Student: A tryptophan sits in a loop of this target, a PemK family protein from Chloroflexus, at a site rich in arginines. How does a nanobody meet it?

Target: MSTSKSPRRGEIWQADLGDQTSGLVLIVSTDAFEHLPIRLVARLRPWEDRFAGMVWLQRLEGTWPTRLGKPHAVDLLQLHSIEVHRLRTMVGRAPAIRMDEIAAAIALVVDYNPAG

Starting nanobody: AVQLQASGGGFVQPGGSLRLSCAASGFLSDDYIVGWFRQAPGKEREFVSAIWWDDDSGYYADSVKGRFTISRDNSKNTVYLQMNSLRAEDTATYYCAATRDDDADKPSAYAYWGQGTQVTVSS

Tutor: The structures and binding outcomes here are all computed predictions, not measurements. Numbering runs sequentially along each chain, with no antibody scheme. That tryptophan is W64, surrounded by the binder's I33, A50, W52, Y59 and A104. In CDR2, D54 forms salt bridges with the target's R8 and R93, and D55 with R93. In CDR3, R100 pairs with the target's D100, and D102 with its R98.

Student: What does W52->F/D102->Y/K106->R do?

Tutor: This mutant is predicted to bind worse, and has no reliable placement. W52 lay against the target's W64, P65 and R93, D102 paired with its R98, and K106 had no steady partner. Lost packing or charge could be responsible.

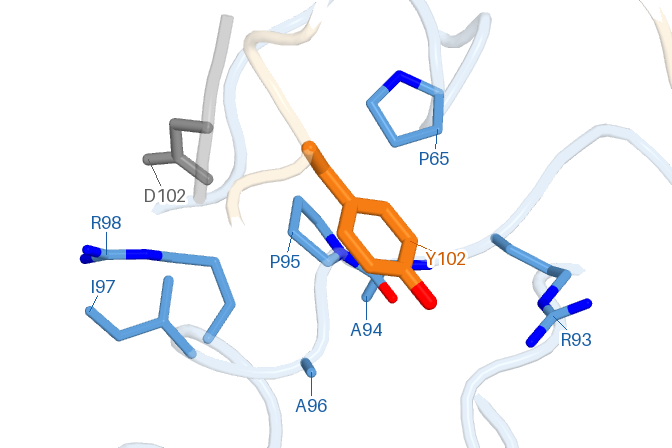
D102->Y is overlaid on the earlier pose near target R98, with the old side chain gray, the new one orange and target residues blue. In every panel, a dashed line is a polar contact in that particular model; the text goes by what most predictions agree on, which may be fewer bonds.

Student: And S57->D?

Tutor: It comes out far ahead in the prediction and becomes the best design so far. Serine had no steady contact, whereas aspartate packs against and hydrogen-bonds to the target's W64 and forms a salt bridge with its R67. A carboxylate seems well suited to this basic loop. Elsewhere, the binder's G58 backbone bonds to R67, D55 pairs with target K5, and A104 leaves W64.

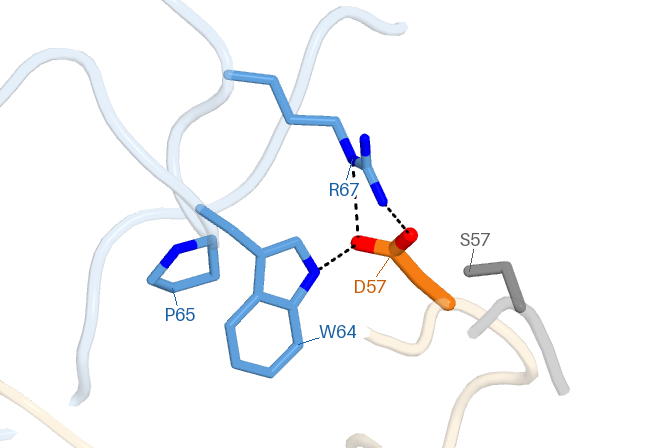
S57->D is shown with target W64, P65 and R67.

Student: Building on that, what about D30->F/D54->Y/R100->S?

Tutor: Predicted binding is much weaker, with no dependable pose. D30's backbone bonded to target R93, while D54 and R100 supplied salt bridges that neutral replacements cannot make. No single edit can be blamed.

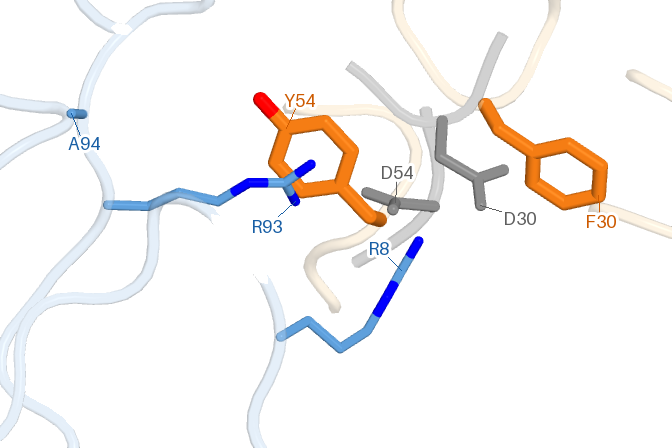
D54->Y and D30->F are overlaid on the earlier pose near target R8 and R93.

Student: How does D54->A/D55->G/D57->L fare?

Tutor: It is computed to be strongly unfavorable, and its placement is uncertain. These CDR2 aspartates faced the target's R8, R93, K5 and R67, so removing them probably leaves that positive surface without a complement.

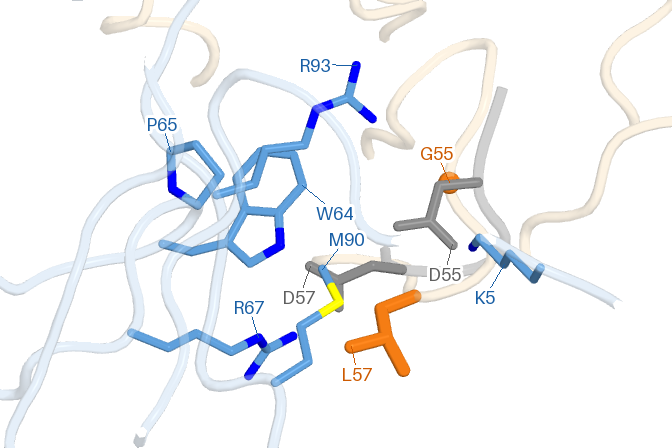
D57->L and D55->G are overlaid on the earlier pose near target K5, W64 and R67.

Student: What about W52->F alone?

Tutor: That mutant is predicted to bind far more weakly, with no trustworthy pose. In the best design so far, W52 rests on the target's P65, R93 and A94. Phenylalanine is also aromatic, but presumably too small to span that surface.

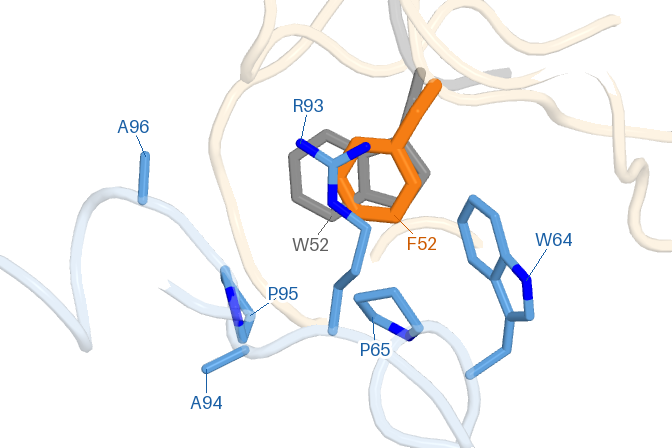
W52->F is shown with target P65, R93 and A94.

Student: And W52->F/D57->S/R100->K?

Tutor: It falls far behind in the prediction and cannot be placed reliably. W52->F is costly by itself, and serine gives up the charge facing target R67. Whether lysine could replace arginine opposite target D100 therefore stays open.

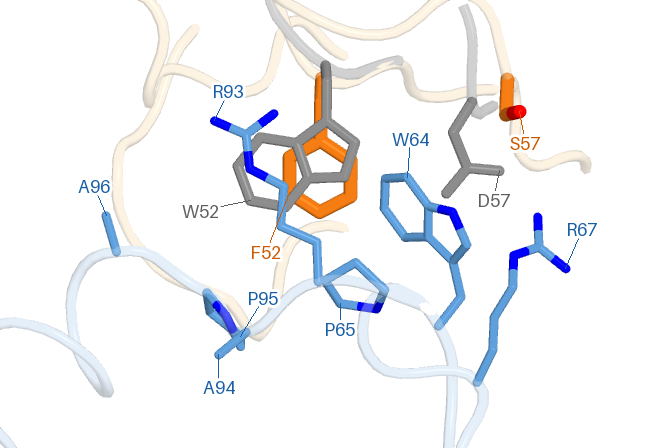
W52->F and D57->S are overlaid on the earlier pose near target W64, R67 and R93.

Student: What happens with D30->N?

Tutor: Predicted binding is about the same, and the edit is not kept. Either residue bonds to target R93 through its backbone, which may be why the side-chain charge matters little at this CDR1 position.

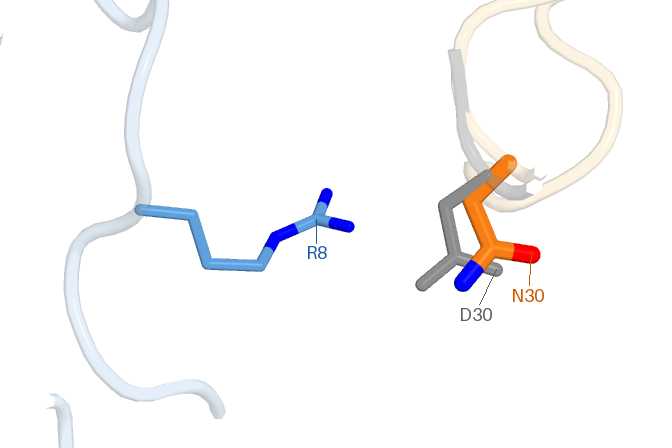
D30->N is shown with target R8.

Student: How about D31->L/I33->R/Y59->F?

Tutor: The combination is computed to be very unfavorable, leaving no clear pose. D31 touched the target's A96, while I33 and Y59 flanked its W64. Arginine may be a poor fit beside that ring on an already positive surface, though the edits are not separated.

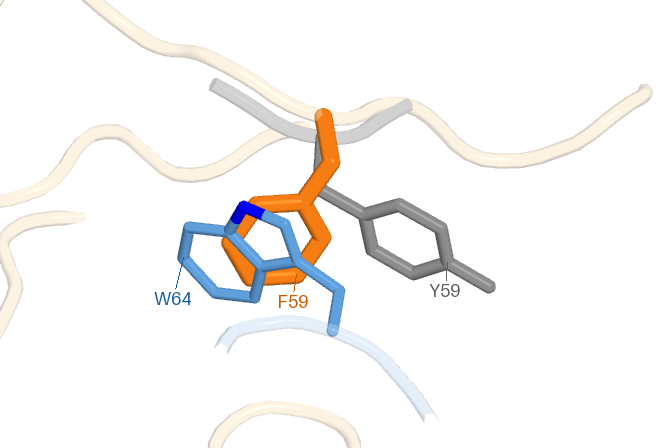
Y59->F is overlaid on the earlier pose beside target W64.

Student: And A50->T/D55->Q/R100->S?

Tutor: It is predicted to bind much worse, without a settled placement. Threonine adds bulk where A50 met target W64, and the other edits remove the charges paired with target K5 and D100. Any of these could contribute.

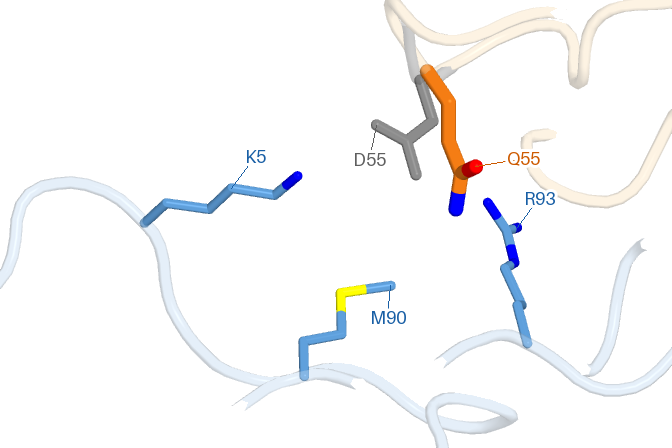
D55->Q is overlaid on the earlier pose near target K5, M90 and R93.

Student: What does A50->Y/D101->W/D102->Y give?

Tutor: This mutant comes out far behind in the prediction, its pose unresolved. A50 sat against the target's W64, D101 only grazed its P95 and I97, and D102 paired with its R98. Large rings may crowd the interface while sacrificing that pairing.

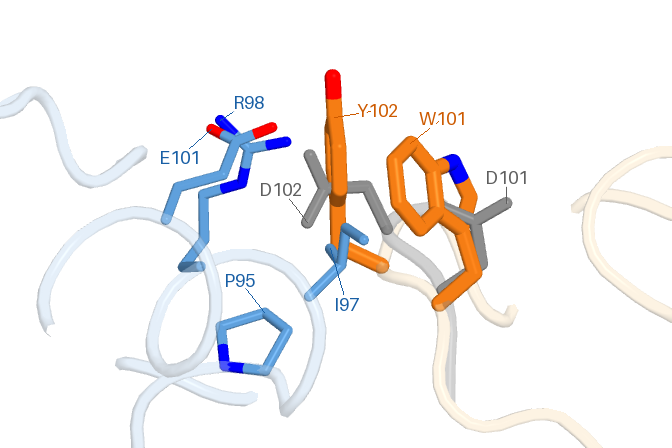
D102->Y and D101->W are overlaid on the earlier pose near target P95, I97 and R98.

Student: What about D30->N/G58->S/D103->K?

Tutor: It is predicted to bind more tightly, so all three edits join D57 in the best design so far. N30 loses the backbone bond to target R93, S58 keeps the one to target R67, and position 103 has no steady partner before or after. The binder's A104 returns to target W64, but D102 approaches the like-charged target E61. These contacts don't clearly explain the gain.

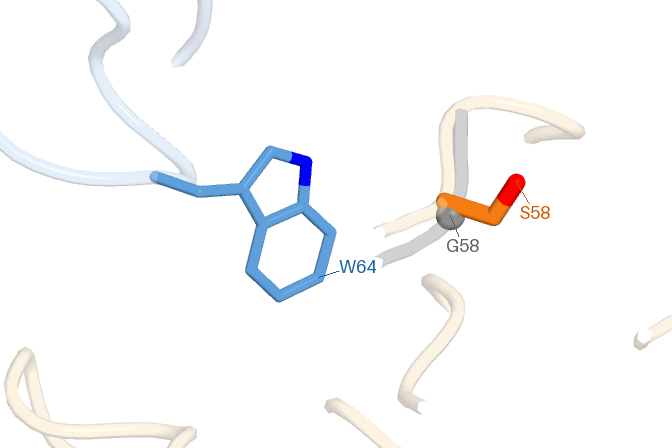
G58->S is shown with target W64.

Student: From there, how does D31->Y/D57->L/R100->Y do?

Tutor: Predicted binding is far worse, and no pose is convincing. Leucine cannot form D57's salt bridge with target R67, nor tyrosine R100's with target D100. A ring at position 31 might also crowd target A96.

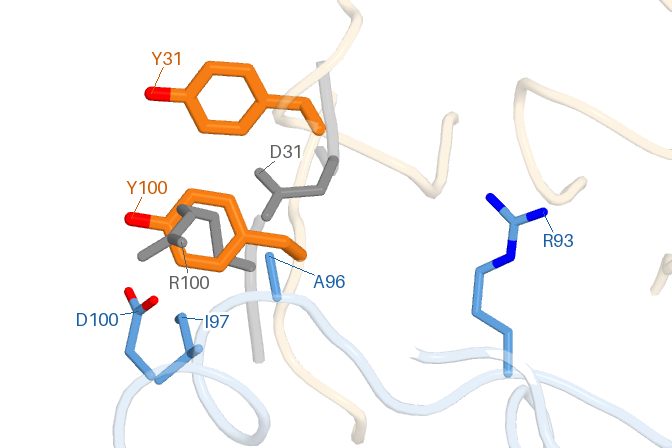
R100->Y and D31->Y are shown with target A96, I97 and D100.

Student: And D54->Q alone?

Tutor: It is computed to be strongly unfavorable, with no reliable placement. Aspartate bridged the target's R8 and R93. Glutamine is polar but longer and neutral, which suggests that these arginines need a compact negative partner.

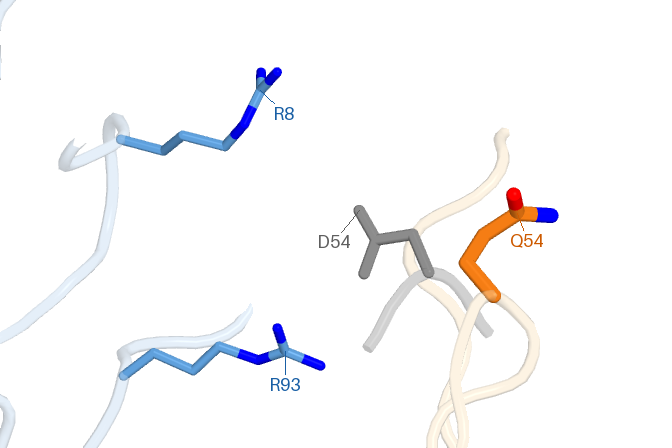
D54->Q is shown with target R8 and R93.

Student: What of W52->F/S58->G/D102->Y?

Tutor: The prediction puts it far behind, without a clear pose. Shrinking W52 could account for that alone, and tyrosine also drops the charge facing target R98. Glycine at 58 made the backbone bond to target R67 earlier, so it is a less obvious suspect.

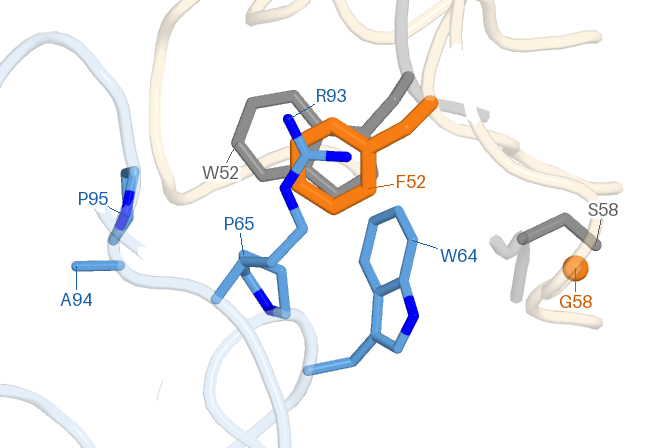
W52->F and S58->G are shown with target W64, P65 and R93.

Student: And W52->L/D55->W/R100->L?

Tutor: This one is predicted to bind much more weakly, and its position is uncertain. D55 now only brushes the target's K5, R8 and R93, so losing W52's broad ring and R100's charge seems the likelier cause.

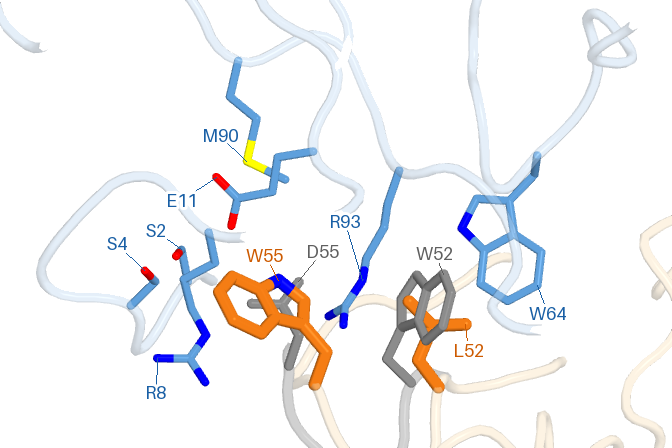
W52->L and D55->W are shown with target R8, W64 and R93.

Student: What does R100->M do by itself?

Tutor: It comes out far behind in the prediction. Methionine preserves the packing against target A96 and the backbone-to-backbone hydrogen bond with target I97, but loses the salt bridge to target D100. The binder's D102 and K103 also settle against target E61. With position 100's other contacts intact, its charge appears to be what this helix needs.

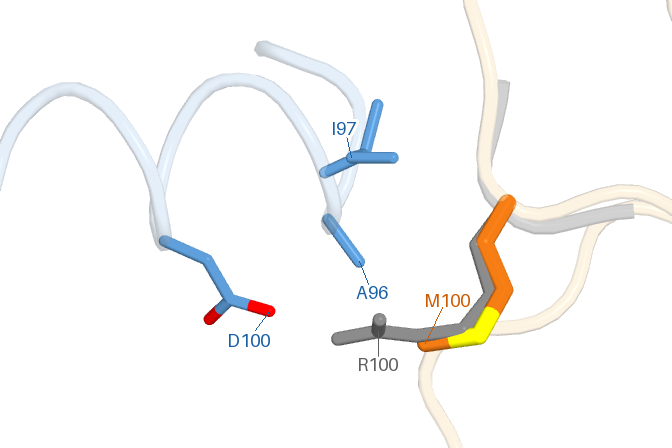
R100->M is shown with target A96, I97 and D100.

Student: How about D54->W/Y59->L/R100->V?

Tutor: It is computed to be highly unfavorable, with no dependable pose. Hydrophobic residues replace the partners of the target's R8, R93 and D100, and its W64 loses an aromatic neighbor. The result fits those of the single edits at 54 and 100.

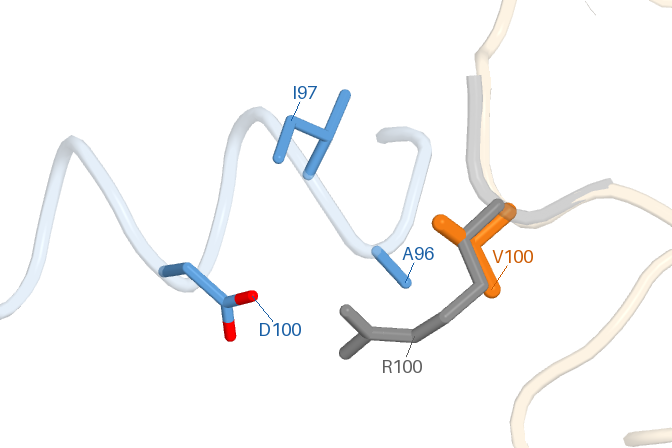
R100->V is overlaid on the earlier pose near target A96, I97 and D100.

Student: And D57->S?

Tutor: The mutant is predicted to bind worse. Serine still hydrogen-bonds to target W64, but loses the packing there and the salt bridge with target R67. The binder's D102 also moves away from target E61, apparently without making up the difference.

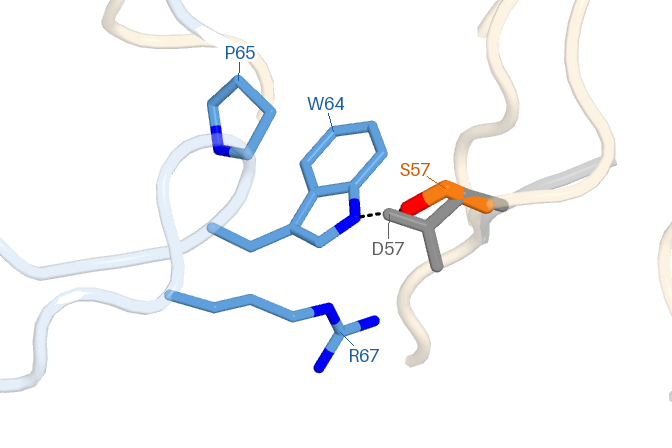
D57->S is shown with target W64, P65 and R67.

Student: Which design ranks highest overall?

Tutor: The one carrying D30->N/S57->D/G58->S/D103->K, which is predicted to bind far better than the start, with a confidently modelled interface.

Final nanobody: AVQLQASGGGFVQPGGSLRLSCAASGFLSNDYIVGWFRQAPGKEREFVSAIWWDDDDSYYADSVKGRFTISRDNSKNTVYLQMNSLRAEDTATYYCAATRDDKADKPSAYAYWGQGTQVTVSS

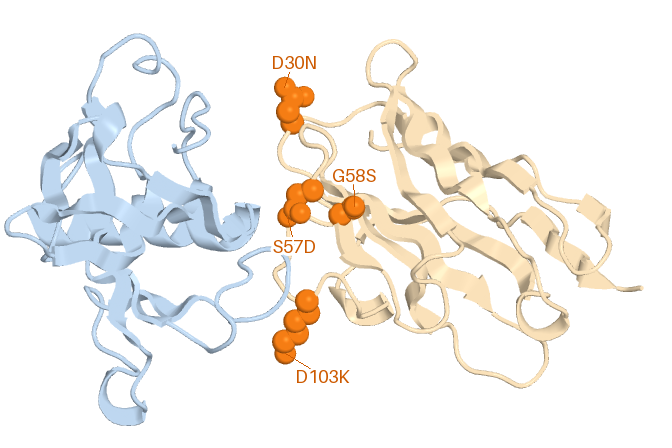
The final complex shows the target in pale blue, the binder in pale orange and the side chains that differ from the start as orange spheres.

Student: So what does this target want from a binder?

Tutor: The predictions favor close packing around its W64, bordered by matched charges. The clearest preferences on the binder are tryptophan at 52, spanning the target's W64, P65, R93 and A94; aspartate at 54, facing its R8 and R93; aspartate at 57, facing its W64 and R67; and arginine at 100, facing its D100.

The binder's I33, A50 and Y59 also line target W64, D31 rests on target A96, and D102 pairs with target R98. Keeping them looks prudent, although they change only in combinations. Position 30 accepts aspartate or asparagine.

The predictions argue against shrinking the ring at 52 or neutralizing 54, 57 or 100, even with replacements that look mild.